# Designing a minibinder for a PA2169 family four-helix bundle

How do you grip a protein surface where greasy side chains sit right beside charged ones? Covering the first kind frees water, while covering the second can strip a charge of the water it needs. That is the problem posed by our target, a PA2169 family four-helix-bundle protein from Sphingomonadales.

The target sequence: MSDENVAILNTLLSTTIDSVNGYENSAKELKSEKLREIFRQRADQRQQVVQKLREEVRRLGGDPSDSGSLLGKAHHVWEDLKGAITGHDEKAIINQVESAEDYIKGKYETALENSSGETRQVIETAYQSVREGHDQISQLKHGMETPS

Our starting binder, with two helices and 72 residues: SREELRRRILREYREEMRDLREAYEEKAREYVEIGLRSPNPALRAKAQLGLDLYYEAKADIRRRYRERLRRV

Predicted starting complex, target first:
């Protein structure tokens, strides 16, 4: 039970670290200062989630992960490649971030199903923050689409 | 139960592999192929790095789930 909660938390921790890095990297490529600030604020909020997850891992006696995942590194390389091939189109950046937000939201939903006790409460609070970020990015994407 | 835990772990594995396939193999394949075939050596190297990391990520996922199943 505790070992499973630590495994769940470390998966979320790595995924959330990937999200922080994703927002920071995307902010550097965005041309709009308004969008850059939104992305920096999201990165800061996700870093706060990282800290809360690290604290819970430690409370359970585990060793919290301090780095992102191999998949996150591959995704970052792929985003750099796409940017180099297509230019730094802001719609493309927002679409990629929205896809990443769908991914992390699903990871948190799975974690809630498989966690228990105080750990589940920590994950639920983090999930609310993740959902807020996901919804903001979804609204930005829809605001950039031209109605027909 | 032990059987229910095993089934849950296998479901999580299949979901993680599906998510990885949709996020990377199916959506990004075009750009990786273009990068590998590019006359630009920097783009070729970047495409190969992404593929190497991707395959390592898959191997790591399999290793993690194998270990969790072993504990059941």
């Amino acid at each position: 039970m505790s070992d499973e909660n630590v495994a769940i938390l470390n998966t979320l921790l790595s995924t959330t670290i990937d999200s922080v890095n994703g927002y920071e990297n995307s902010a550097k490529e965005l041309k709009s200062e308004k969008l850059r600030e939104i992305f920096r604020q999201r990165a800061d909020q996700r870093q706060q989630v990282v800290q809360k997850l690290r604290e819970e891992v430690r409370r359970l006696g585990g060793d919290p992960s301090d780095s992102g995942s191999l998949l996150g590194k591959a995704h970052h390389v792929w985003e750099d490649l796409k940017g180099a091939i297509t230019g730094h189109d802001e719609k493309a950046i927002i679409n990629q971030v929205e896809s990443a937000e769908d991914y992390i939201k699903g990871k948190y939903e799975t974690a809630l199903e498989n966690s228990s006790g105080e750990t589940r409460q920590v994950i639920e609070t983090a999930y609310q923050s993740v959902r807020e970020g996901h919804d903001q990015i979804s609204q930005l994407k829809h605001g950039m689409e031209t109605p027909s | 139960s032990r059987e229910e835990l095993r089934r849950r772990i296998l479901r999580e594995y299949r979901e993680e592999m599906r998510d990885l396939r949709e996020a990377y193999e199916e959506k990004a394949r075009e750009y990786v192929e273009i990068g590998l075939r590019s006359p630009n050596p920097a783009l070729r190297a970047k495409a190969q790095l992404g593929l190497d990391l991707y395959y390592e990520a898959k191997a790591d996922i399999r290793r993690r789930y194998r270990e969790r199943l072993r504990r059941v």

Every structure and every binding outcome here is computed by a model, and none is measured. Each design makes one substitution in the reference, meaning the best binder so far, and is compared with it.

## Leu53→Lys

With Leu53→Lys, predicted binding is far weaker. In the starting binder, this leucine in the second helix rests against the target's Lys73 and Ala74. With lysine, the model cannot place the binder reliably, so we have no new contacts to read. Plausibly, a positive charge is unwelcome on a spot that leucine covered with hydrocarbon. Leucine stays.

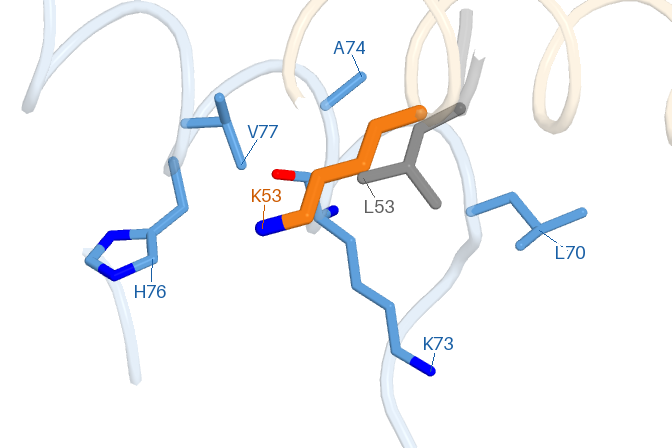
Leu53→Lys, laid onto the earlier pose near target Leu70, Lys73, Ala74, His76 and Val77, with the old side chain gray, the new one orange and target residues blue. Each close-up shows one of several predicted models, with close polar atoms joined by dashes; some don't hold up in repeat predictions, and the text doesn't count them.

## Lys46→Leu

The Lys46→Leu design is predicted to bind more tightly. Lysine, also in the second helix, lay against the target's Asp80 and Leu81 without forming a salt bridge. Leucine keeps both contacts and adds Val77, which suggests that this patch values nonpolar cover over a complementary charge.

Nearby, binder Leu43 and Ala47 pick up target Ile85 and Leu81, and the backbone of binder Gly50 gains a hydrogen bond to target Trp78. Binder Leu20 and Ala57 lose their packing on target Leu71. This becomes the reference.

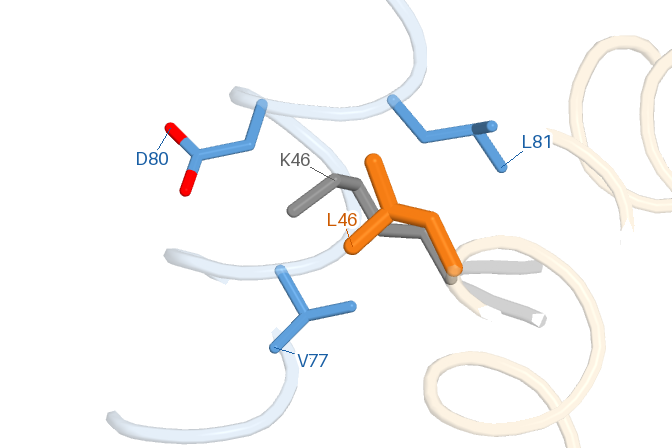
Lys46→Leu beside target Val77, Asp80 and Leu81.

## Leu46→Gln

Leu46→Gln leaves predicted binding essentially unchanged. Glutamine still lies against target Leu81, and trades leucine's other packing for a hydrogen bond to the backbone of target Val77. Elsewhere, binder Tyr24 and Tyr31 lose contacts while Glu12 and Glu16 gain some. A polar group seems acceptable here if it finds a partner, but we keep leucine.

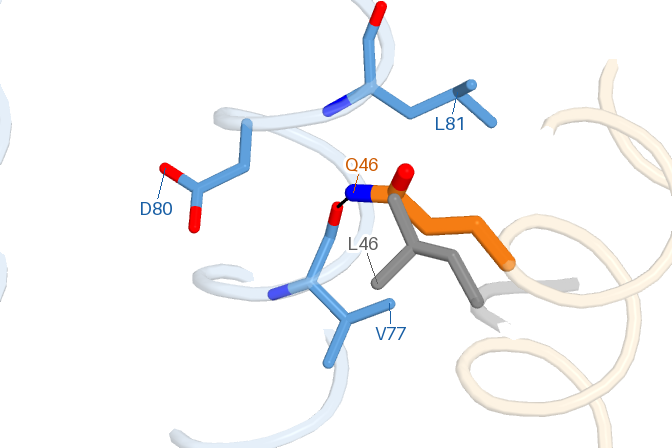
Leu46→Gln with target Val77, Asp80 and Leu81.

## Leu46→Met

For Leu46→Met, predicted affinity is about the same. Methionine gives up target Val77 but holds Asp80 and Leu81, so a flexible nonpolar chain apparently serves as well as a branched one. The reference stands.

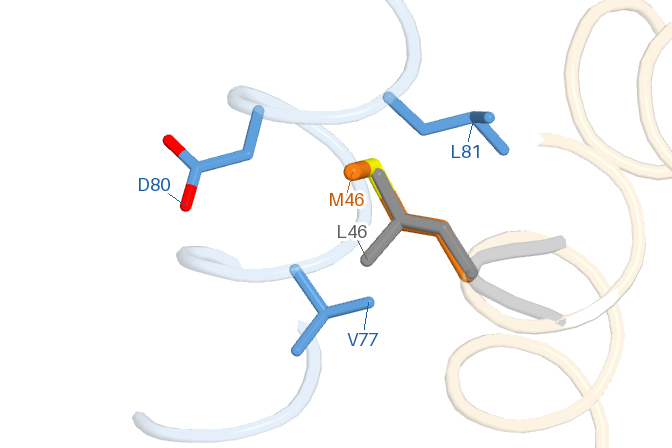
Leu46→Met next to target Val77, Asp80 and Leu81.

## Glu16→Tyr

Glu16→Tyr, in the first helix, makes no real difference to predicted binding. In the reference, the glutamate only grazes target Lys107. Tyrosine instead meets target Leu71, as does binder Leu20. The extra packing brings no evident benefit, and glutamate remains.

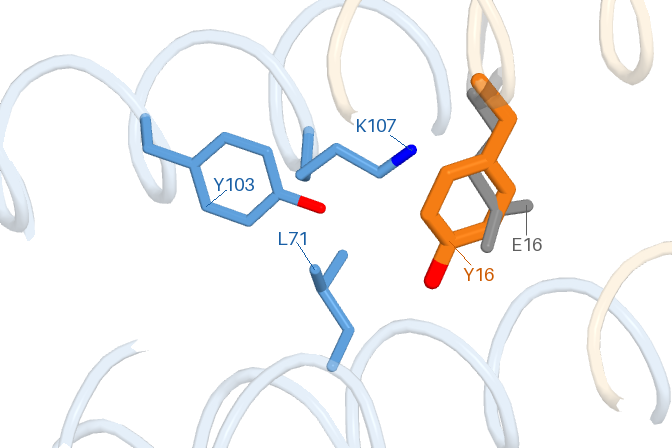
Glu16→Tyr among target Leu71, Tyr103 and Lys107.

## Leu5→Val

Predicted binding is unchanged by Leu5→Val. Near the start of the first helix, leucine leaned on target Glu4, whereas the shorter valine has no consistent partner. That peripheral contact probably contributes little. We leave the reference as it is.

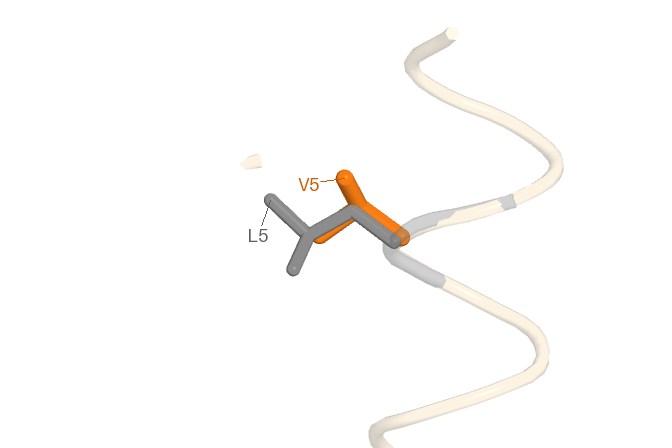
Leu5→Val, with the old binder laid onto the new pose and no target residue close enough to draw.

## Val32→Pro

The Val32→Pro design is expected to bind about as well as the reference. Valine hardly reached target Leu81; proline settles against it, while binder Tyr31 loses target Thr86. Proline usually strains a helix, and the contacts don't explain why it is tolerated in the first helix here. We retain valine.

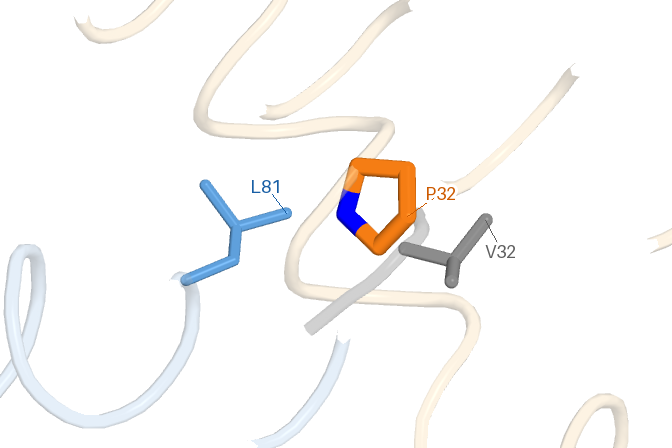
Val32→Pro near target Leu81.

## Glu56→Gly

With Glu56→Gly, predicted affinity holds steady. Both residues merely brush target Leu70 from the second helix, so removing the side chain takes little from the interface. The substitution is not carried forward.

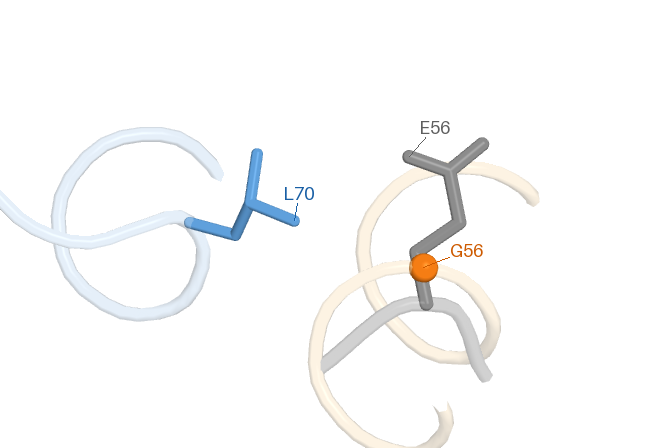
Glu56→Gly near target Leu70.

## Leu53→Glu

Leu53→Glu is expected to be a much weaker binder. In the reference, leucine covers target Lys73, Ala74 and Val77; with glutamate, no dependable complex emerges. You might have hoped for a salt bridge to Lys73, but charges of both signs now fare badly here. The likely need is hydrophobic contact, and leucine stays.

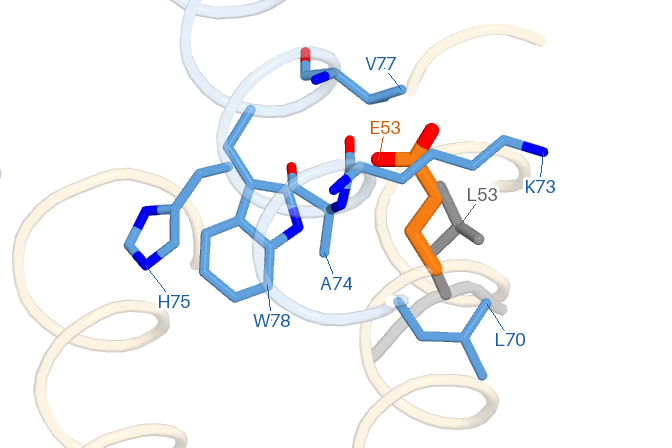
Leu53→Glu, laid onto the earlier pose among target Leu70, Lys73, Ala74, His75, Val77 and Trp78.

## Tyr31→Phe

After Tyr31→Phe, predicted binding is much the same. Either ring reaches from the first helix to target Leu81, Lys82, Ile85 and Thr86. The hydroxyl therefore looks dispensable, with the ring supplying the packing. We continue with tyrosine.

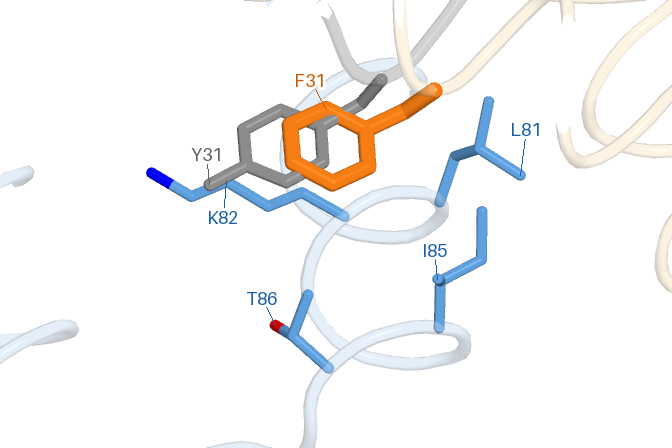
Tyr31→Phe against target Leu81, Lys82, Ile85 and Thr86.

## Leu20→Arg

Leu20→Arg is predicted to bind more weakly. From the first helix, leucine made only glancing contact with target Leu71 and Trp78. Arginine actually packs against Leu71, but presumably pays for bringing a charge into nonpolar surroundings. Closer contact need not be favorable contact, and we keep leucine.

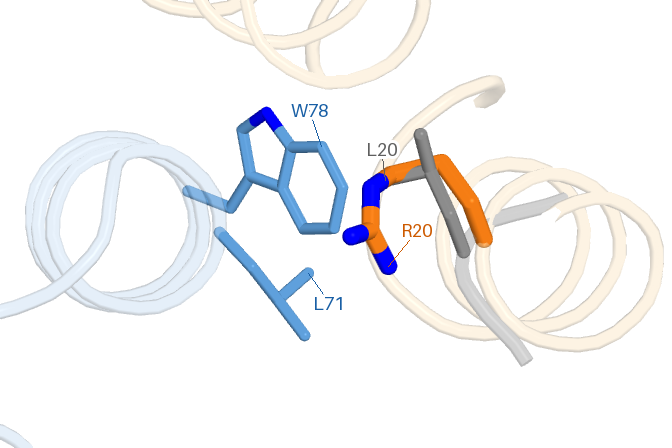
Leu20→Arg beside target Leu71 and Trp78.

## Leu46→Asn

Predicted binding is sharply reduced by Leu46→Asn. Where leucine covered target Val77, Asp80 and Leu81, asparagine just skims Val77. Binder Tyr31 also loses target Lys82, Ile85 and Thr86, although contacts appear elsewhere with target Leu71 and Lys107.

Why should asparagine differ so much from glutamine? One carbon shorter, it may be unable to make the same backbone hydrogen bond, while being too polar to replace leucine or methionine. The reference is retained.

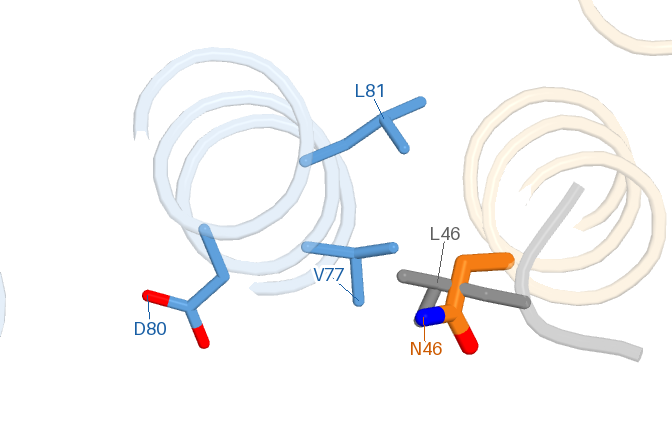
Leu46→Asn with target Val77, Asp80 and Leu81.

## Asp19→Trp

With Asp19→Trp, predicted binding is improved. Both residues sit against target Tyr103 from the first helix, but a broad indole ring probably suits that aromatic neighbor better than a small carboxylate does. Along the same helix, binder Glu12 gains target Thr110, and Glu16 forms a salt bridge with target Lys107. This design, carrying Lys46→Leu/Asp19→Trp, is our new reference.

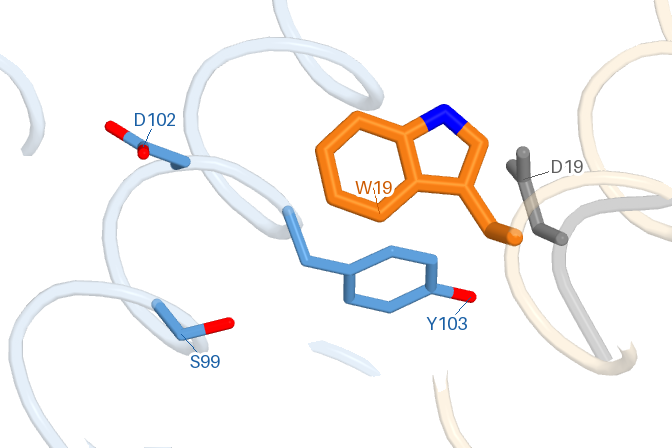
Asp19→Trp near target Ser99, Asp102 and Tyr103.

## Glu12→Met

Predicted affinity is higher with Glu12→Met. Glutamate touched target Thr110, and methionine spans both Thr110 and Asn114. Neither partner offers a charge to pair with, so a neutral, flexible chain may cover them at less cost. Binder Ile9 and Glu15 gain target Glu4 and Thr110, respectively, while binder Arg8 lets go of Asn114. Methionine joins the reference.

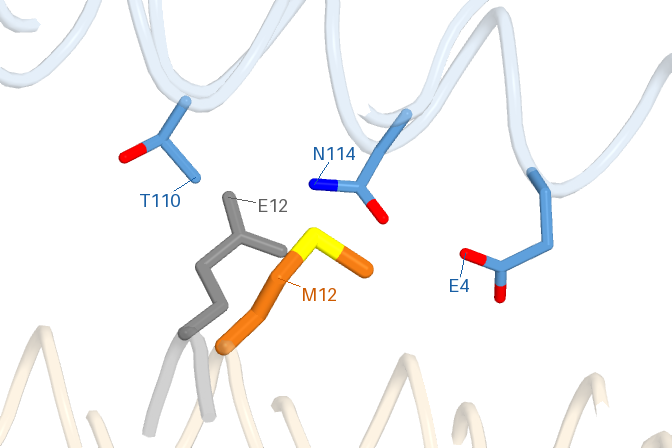
Glu12→Met with target Glu4, Thr110 and Asn114.

## Gly50→Ala

For Gly50→Ala, predicted binding is weaker. The backbone hydrogen bond from this second-helix position to target Trp78 survives, but distant binder Met12 loses target Thr110. The local contacts don't explain the decline; perhaps even a methyl group hinders a close approach. Glycine stays.

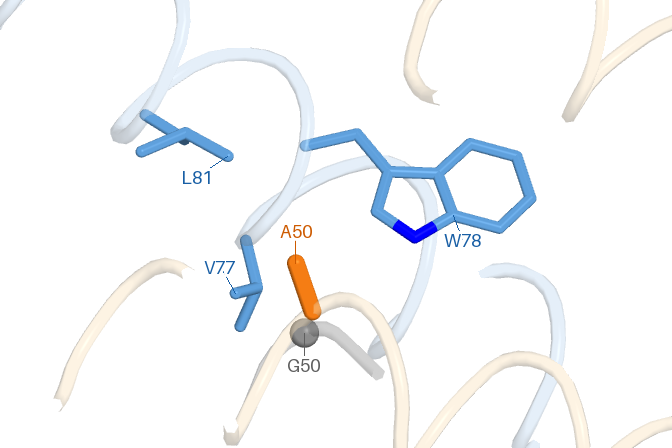
Gly50→Ala beside target Val77, Trp78 and Leu81.

## Ala23→Phe

Ala23→Phe leaves predicted affinity about level. Alanine, in the first helix, scarcely met target His75 and Trp78, whereas phenylalanine reaches Leu71, His75, Ser99 and Tyr103. There is evidently room for a ring, but the contacts don't tell us why filling it earns nothing. We keep alanine.

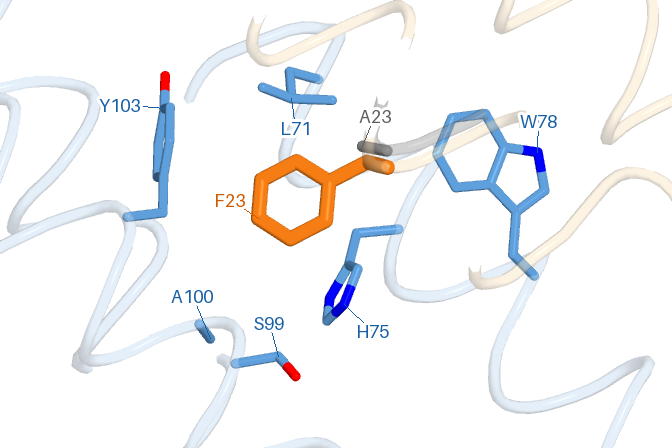
Ala23→Phe among target Leu71, His75, Trp78, Ser99, Ala100 and Tyr103.

## What this target wants from a binder

The best design carries Glu12→Met/Asp19→Trp/Lys46→Leu and is predicted to bind far more tightly than the starting binder, with a confidently modelled interface.

Its sequence: SREELRRRILRMYREEMRWLREAYEEKAREYVEIGLRSPNPALRALAQLGLDLYYEAKADIRRRYRERLRRV

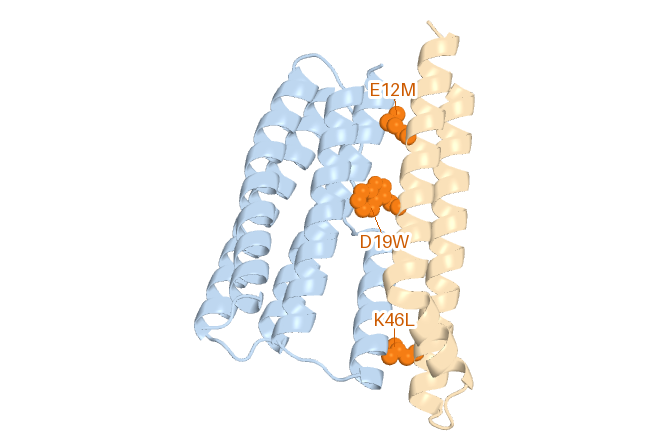
The final complex, with the target pale blue, the binder pale orange and side chains that differ from the start as orange spheres.

Each retained substitution replaces a charged residue with a hydrophobic one at an existing contact. On the binder's second helix, the predictions favor leucine at 53 over target Lys73, Ala74 and Val77, and glycine at 50 beside target Trp78. Position 46, facing target Val77, Asp80 and Leu81, takes leucine, methionine or a hydrogen-bonding glutamine.

On the first helix, they favor tryptophan at 19 against target Tyr103 and methionine at 12 across target Thr110 and Asn114. Either tyrosine or phenylalanine serves at 31, over target Leu81 and Ile85. Binder Tyr24, Ala28 and Tyr54 also surround target Trp78, and binder Arg68 pairs with target Glu4, though none of these was varied.

The predictions argue against either charge at binder position 53, arginine at 20, lysine and especially asparagine at 46, and alanine at 50. Nor do they reward bulk for its own sake: rings at 16 and 23 add packing without raising predicted affinity.